The starting design is a 71-residue minibinder of three helices, modelled against a SprT-like domain-containing protein from Flavobacteriales.

Target sequence: MHKTLPEKYELEALITLSYFPELKLSTINFKIKKIRSTMAARPAGLQFLRGKGKRKYNVILNNSNPEVPLDSASFNAKIGIIGHEFAHIVDYENKSTLKLISNAFGYANSKFRAKFEKDTDRRTISHGLFWQCFDFSSFAFHYHKANPRYLEYKRKYYLSPEEIMKLE

Starting design: MDKEDIKEGAKYLKKDNKTMDRLFKRGKIPFSGEEVKKIMELYDELADKAEKGKVTDEYLEELIKKLKEIV

Predicted structure:
């Protein structure tokens, strides 16, 4: 077992891992930290400088009141957002260090970011997590405490529930 | 963990078993056929127990243990 799993969401993380067999030998550590989003996946520190298959990754859980809190998401939706982060790691594992650096710079561009994140949603779905991705998207778009600017951001960069349904 | 919430989620895991079987048959997942079958059986069992209100903390601990042996 090459994972440090979150105590509070251990079952959700394990279920999600069962949809990503290519990550079985990958080193993935869940950490709690202040970030902007609900969750994020990153190469750990300078690990992006290592070649493919040698990197370690962090999945970061936000402890600082995100616009869409993980604790309010359903069991199914939690699997969906964890799957989105694992789909990022699948992508990172398939890219050279130079490509990772290039993508990090490209992420500042809104069209690049929208494609990057929507491709990640599609990758999550293609791993079998269609309903989980749909449930998290539905939760995030309909969360009663989310401000309208956050909803505008979600619509621009992530698949809406309607867009996901078209992929069934 | 909220067991009613698990009941709702488990229905979708059972639906997802068809997708996992299809991905395996297309050679898209590197799990062995026995591993895929075991995972699908675990999610069918979870869905059945959740529907019948039989999800206990002990059962969830065993499910976690079994998943850790596979993933």
């Amino acid at each position: 077992m090459h994972k440090t799993l979150p105590e509070k969401y251990e079952l959700e993380a394990l279920i999600t891992l069962s949809y990503f067999p290519e990550l079985k030998l990958s080193t993935i550590n869940f950490k709690i930290k202040k970030i902007r989003s609900t969750m994020a996946a990153r190469p750990a520190g300078l690990q992006f400088l290592r070649g493919k298959g040698k990197r370690k990754y962090n999945v970061i859980l936000n402890n600082s009141n995100p616009e869409v809190p993980l604790d309010s998401a359903s069991f199914n939706a939690k699997i969906g957002i964890i799957g989105h982060e694992f789909a990022h790691i699948v992508d990172y594992e398939n890219k050279s260090t130079l490509k990772l650096i290039s993508n990090a710079f490209g992420y500042a561009n809104s069209k690049f970011r929208a494609k990057f994140e929507k491709d990640t949603d599609r990758r999550t779905i293609s791993h079998g997590l269609f309903w989980q991705c749909f449930d998290f998207s539905s939760f995030a778009f309909h969360y009663h405490k989310a401000n309208p600017r956050y909803l505008e951001y979600k619509r621009k960069y992530y698949l809406s529930p309607e867009e996901i349904m078209k992929l069934e | 963990m909220d067991k009613e919430d698990i009941k709702e989620g488990a229905k979708y895991l059972k639906k997802d078993n068809k997708t996992m079987d299809r991905l395996f048959k297309r050679g898209k997942i590197p799990f062995s056929g026995e591993e895929v079958k075991k995972i699908m059986e675990l999610y069918d069992e979870l869905a059945d127990k959740a529907e019948k209100g039989k999800v206990t903390d002990e059962y969830l601990e065993e499910l976690i243990k079994k998943l850790k042996e596979i993933v």

All structures and effects on binding here are computed, and none has been tested by experiment.

The binder's first helix runs from the target's F75 past W131 and Y19 to H127, and the following loop rests on the target's P21. The second helix meets the target's I15, S18 and Y19, while the third covers its L11 and L14. Salt bridges join binder E35 to target K24 and binder K68 to target E10. This design is the current lead until a variant surpasses it.

Binder P30, in the loop, lies against the target's P21. Does the P30F variant retain less affinity than the current lead? No, it is predicted to retain about the same. The phenylalanine reaches the target's E22 and K24 as well as P21, and its backbone hydrogen-bonds to K24. Touching more residues need not help, and the proline stays.

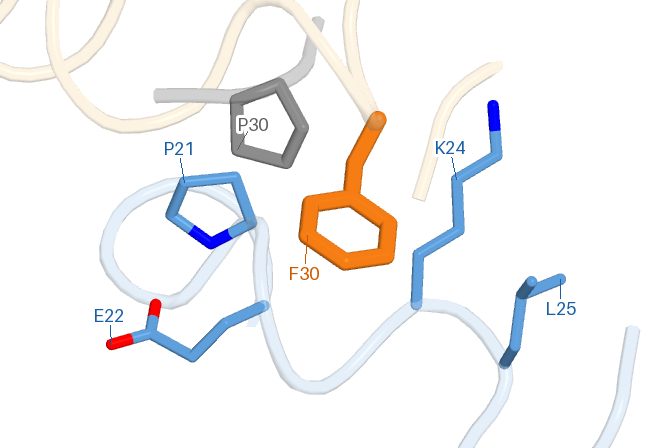
P30F, with the old side chain in gray overlaid on the new pose, the new one in orange, and target P21, E22 and K24 in blue. Each close-up shows one of several predicted models, with close polar atoms joined by dashes; the text counts only contacts that most of the models share.

Binder D16 touches the target's Y19 and hydrogen-bonds to its Q132. Binder I29 meets target P21, I39 meets target S18, and Y43 lies against target I15 and Y19 while hydrogen-bonding to S18. Does D16Y/I29V/I39M/Y43R make the binder stick better? No, it makes predicted binding far worse. The binder adopts a different pose, with Y16 against the target's N76 and W131, M39 on its F134, and both Y16 and R43 engaging its D135. Losing the fit around target Y19 is a plausible cause, though no single substitution can be blamed.

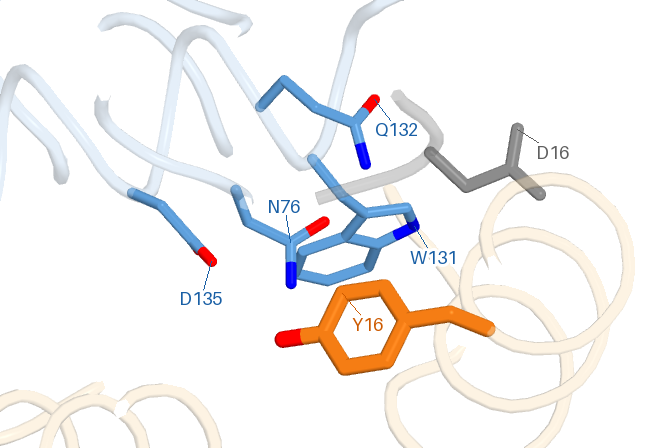
D16Y near target N76, W131, Q132 and D135, with the old binder overlaid on the new pose.

Binder G9 only grazes the target's F75 and N76, P30 rests on its P21, Y43 sits among its I15, S18 and Y19, and L63 covers its L11. Does G9T/P30I/Y43L/L63E make this binder stickier? No, it is predicted to be far less sticky. No reliable pose emerges, so there are no new contacts to interpret. Removing the tyrosine and placing a charge beside a target leucine could both contribute.

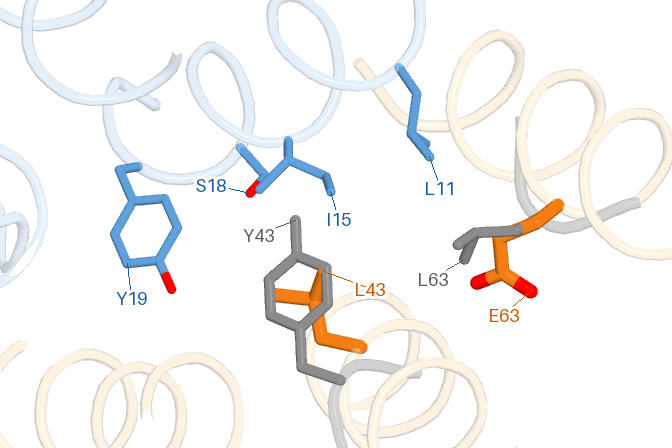
Y43L and L63E with target L11, I15, S18 and Y19.

Binder M20 touches target Y19, L23 touches target H127, and F31 lies on target S18 and P21. Binder K68 pairs with the target's E10 and leans on its L14. What consequence does M20V/L23M/F31L/K68R have for binding? Essentially none is predicted, and the lead stands. R68 preserves the lysine's contacts, M23 and L31 both touch target P21, and V20 has no steady partner. Binder D16 loses its contacts while the backbone nearby gains hydrogen bonds to target Y19 and Q132, so gains may offset losses.

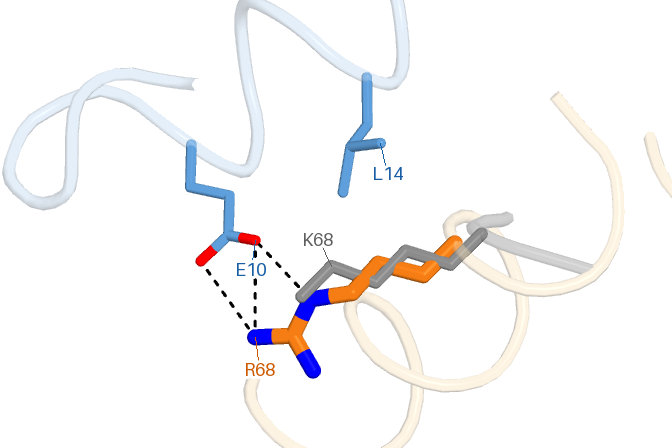
K68R beside target E10 and L14.

Binder I64, on the third helix, sits against the target's L11 and L14. Does I64A make this a better binder? No, it is much the same in the model and is not kept. Alanine only brushes those leucines, but binder L60 now meets target L11, which may make up for the missing bulk.

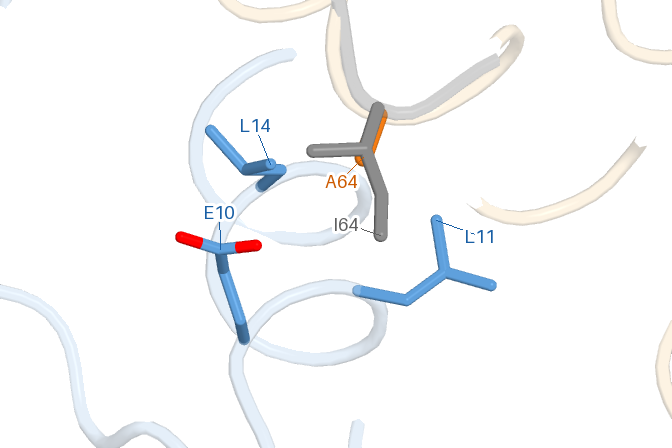
I64A with target E10, L11 and L14.

Return to binder D16, which touches the target's Y19 and hydrogen-bonds to its Q132. Does D16H retain less affinity than the current lead? Yes, it is predicted to retain less. Histidine keeps both partners, touches target L129 and adds a hydrogen bond to the backbone of target G128. However, binder L13 loses contact with target Y19, suggesting that the rigid ring fits at its neighbor's expense.

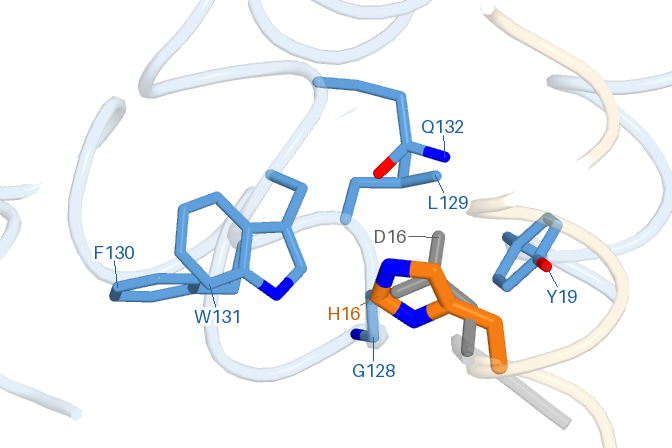
D16H among target Y19, G128, L129 and Q132.

Binder L63 has the target's L11 as its partner. Does L63A make the binder stick better? No, it makes predicted binding far worse. Alanine keeps no steady contact with the target. In this design the leucine probably supplies useful hydrophobic burial or steadies the third helix, and the same trimming next door at position 64 is no guide to its worth.

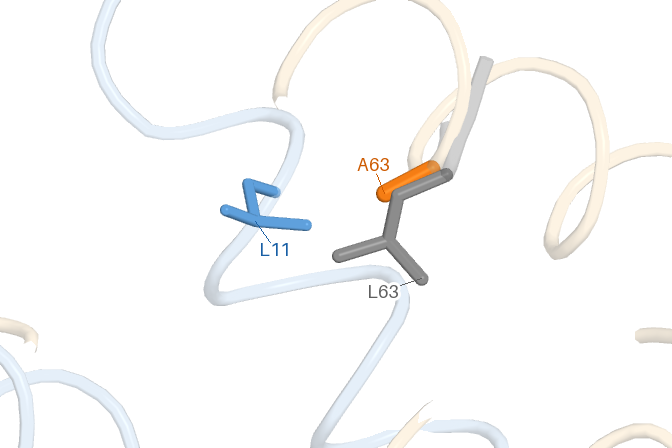
L63A opposite target L11.

At one end of the binder, M1 touches the target's L11 and F75. At the other, K68 meets target E10 and L14, the backbone of I70 hydrogen-bonds to target K24, and V71 rests on target L17 and S18. Does M1I/K68F/I70Q/V71Y make this binder stickier? No, it is expected to be far less sticky, and it cannot be placed on the target with confidence. Phenylalanine cannot form the lysine's salt bridge, and the new rings may crowd the surface, but the cause remains conjecture.

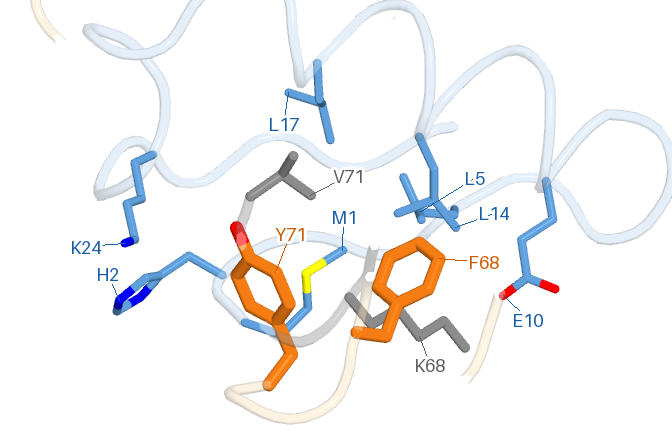
V71Y and K68F overlaid on the earlier design's pose, near target E10, L14, L17 and K24.

Consider binder D16 again, between the target's Y19 and Q132. What consequence does D16N have for binding? Predicted binding becomes stronger, and this variant is now the current lead. Asparagine hydrogen-bonds to the target's Y19, Q132 and G128 backbone. Elsewhere, binder Y43 gains a hydrogen bond to the backbone of target I15, and binder P30 reaches target E22. An amide can donate hydrogen bonds, which a charged aspartate side chain cannot. Since histidine also reaches G128, the advantage probably lies in making these bonds without a bulky ring.

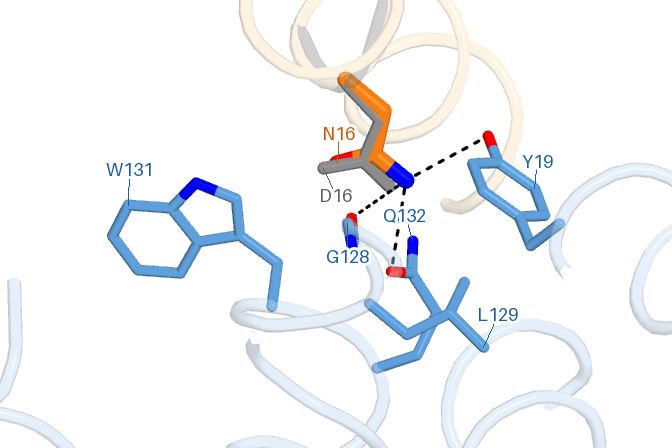
D16N with target Y19, G128 and Q132.

In this lead, binder Y12 lies on target N76 and W131, N16 holds its new hydrogen bonds, L23 skims the surface around target H127, and L63 covers target L11. Does Y12F/N16Q/L23N/L63A make a better binder? No, its predicted binding is hardly different, and the lead stays. Q16 keeps the amide's bonds, F12 still meets target W131, N23 remains marginal, and A63 again lacks a steady partner. The earlier heavy cost of L63A does not show here, so it seems to depend on the surrounding sequence. The contacts do not clearly explain why.

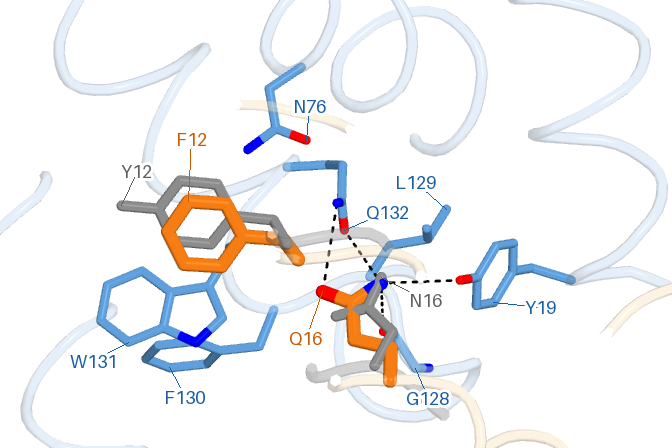
N16Q and Y12F with target Y19, N76, G128, W131 and Q132.

Binder P30 now touches the target's P21 and E22. Does P30T retain less affinity than the current lead? No, its computed affinity is about the same, and the lead is unchanged. Threonine hydrogen-bonds to the backbone of target P21 and touches target K24, while binder I29 loses its hold on P21. The loop appears to trade one set of contacts for another.

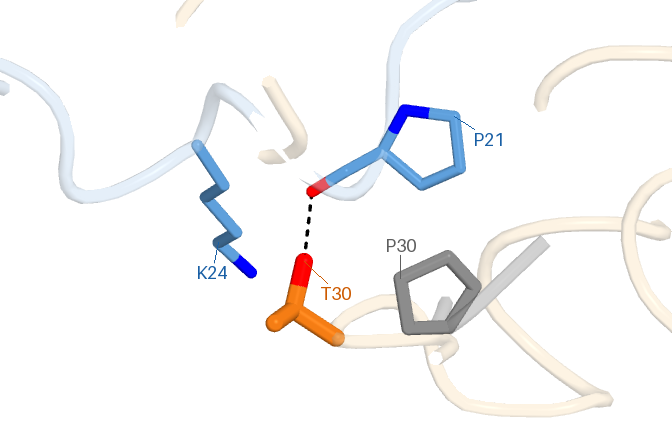
P30T beside target P21 and K24, with the old binder overlaid on the new pose.

Binder D5 touches target S74 and F75 and hydrogen-bonds to the latter's backbone. Binder F31 covers the target's S18 and P21, L63 its L11, and I64 its L11 and L14. Does D5S/F31L/L63Y/I64M make the binder stick better? No, it makes modelled binding worse. S5 keeps the hydrogen bond but loses the packing, and L31 no longer reaches target S18, while Y63 and M64 stay on the leucine patch. Thinner packing may matter, although F31L also appears in an earlier variant that holds level.

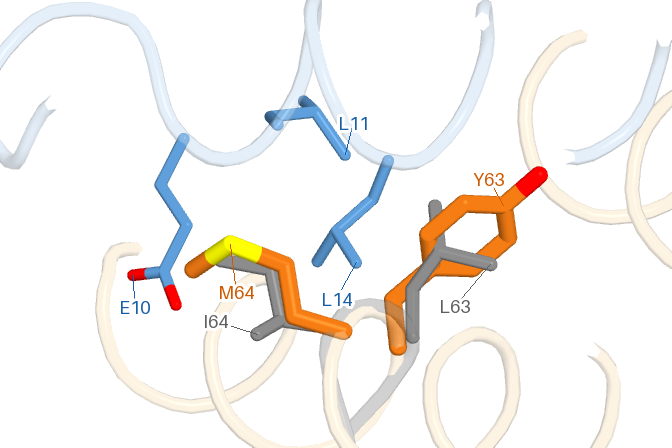
I64M and L63Y against target E10, L11 and L14.

Binder I6 rests on the target's F75, P30 on its P21 and E22, F31 on its S18 and P21, and I64 on its L11 and L14. Does I6L/P30T/F31Y/I64K make this binder stickier? Yes, it is predicted to be stickier, and all four substitutions join D16N in the current lead. Y31 keeps the ring's contacts and adds a hydrogen bond to the backbone of target S18. K64 lies along both target leucines and forms a salt bridge with target E10. L6 stays on target F75, and T30 makes only glancing contact. Adding polar bonds while preserving packing is the likely benefit, but no substitution can claim it alone.

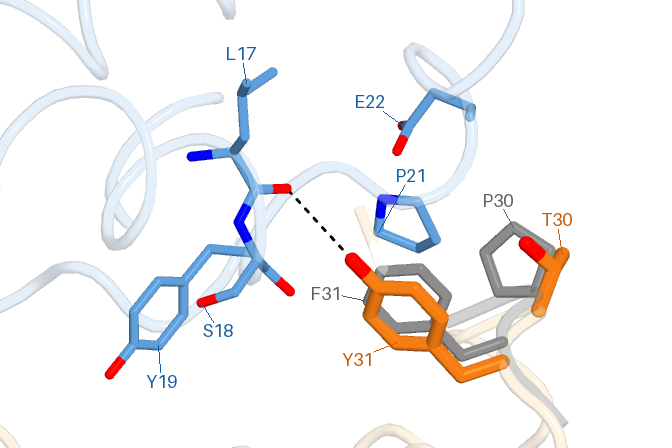
F31Y and P30T with target S18, P21 and E22.

Binder Y12 lies against the target's N76 and W131. What consequence does Y12F alone have for binding? Practically none is predicted, so tyrosine stays. Phenylalanine touches the same residues, suggesting that the ring does the work and this hydroxyl adds little.

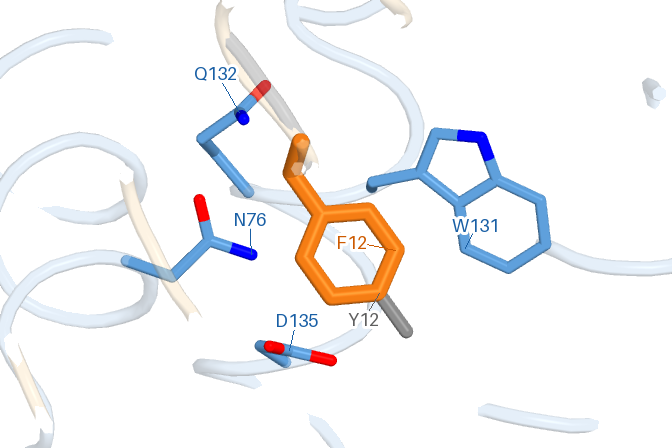
Y12F beside target N76 and W131.

Binder I29 touches the target's P21 from the loop. Does I29L make this a better binder? No, it is predicted to be about equal, and isoleucine is retained. Leucine meets the same proline, which apparently accepts either branching pattern.

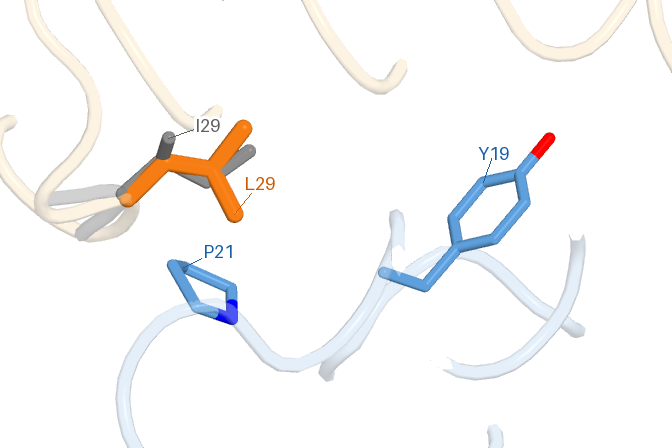
I29L near target Y19 and P21.

Binder M1 touches target F75, K15 lies on target W131, and L67 covers target L14 and I15. Binder Y43 nestles against the target's I15 and Y19, hydrogen-bonding to its S18 and I15 backbone. Does M1G/K15Q/Y43F/L67V retain less affinity than the current lead? Yes, it is predicted to retain less, and it is set aside. F43 stays in place without those hydrogen bonds, V67 loses target I15, and G1 has no steady contact. Q15 gains a hydrogen bond to target W131, seemingly too little to offset the combined losses.

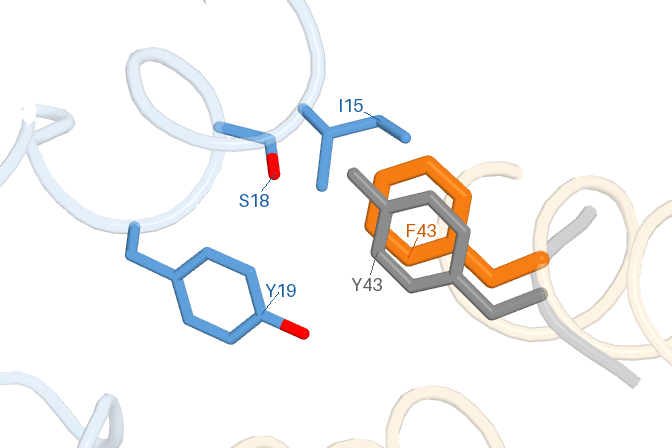
Y43F among target I15, S18 and Y19.

The best design overall is therefore I6L/D16N/P30T/F31Y/I64K. It is predicted to bind far better than the starting design, and its interface is modelled with confidence.

Final design: MDKEDLKEGAKYLKKNNKTMDRLFKRGKITYSGEEVKKIMELYDELADKAEKGKVTDEYLEELKKKLKEIV

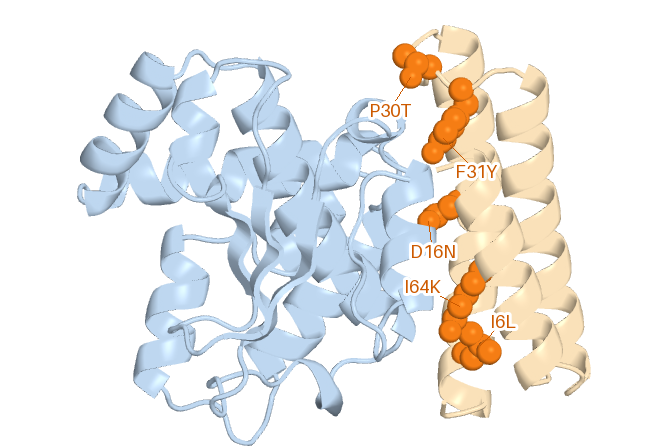
The whole final complex, with the target in pale blue, the binder in pale orange, and side chains that differ from the start as orange spheres.

What, then, does this target want from a binder? The predictions favor an amide at binder position 16, where it can hydrogen-bond to the target's Y19, Q132 and G128 backbone. Asparagine there is the only substitution to improve predicted binding by itself. They also favor tyrosines at binder positions 31 and 43, combining ring packing with hydrogen bonds around target S18, and long, positively charged side chains at 64 and 68 that cross target L14 to reach E10. Those preferences rest on grouped substitutions and are less certain.

Around these polar bonds, the favored design keeps hydrophobic cover, with binder leucines at 6, 63 and 67 on the target's F75, L11 and L14 respectively. Binder positions 12, 29 and 30 tolerate the single substitutions tried. The predictions argue against a ring at 16 and against trimming 63, although that cost depends on context. More tentatively, they discourage replacing the tyrosine at 43 or removing the positive charge at 68.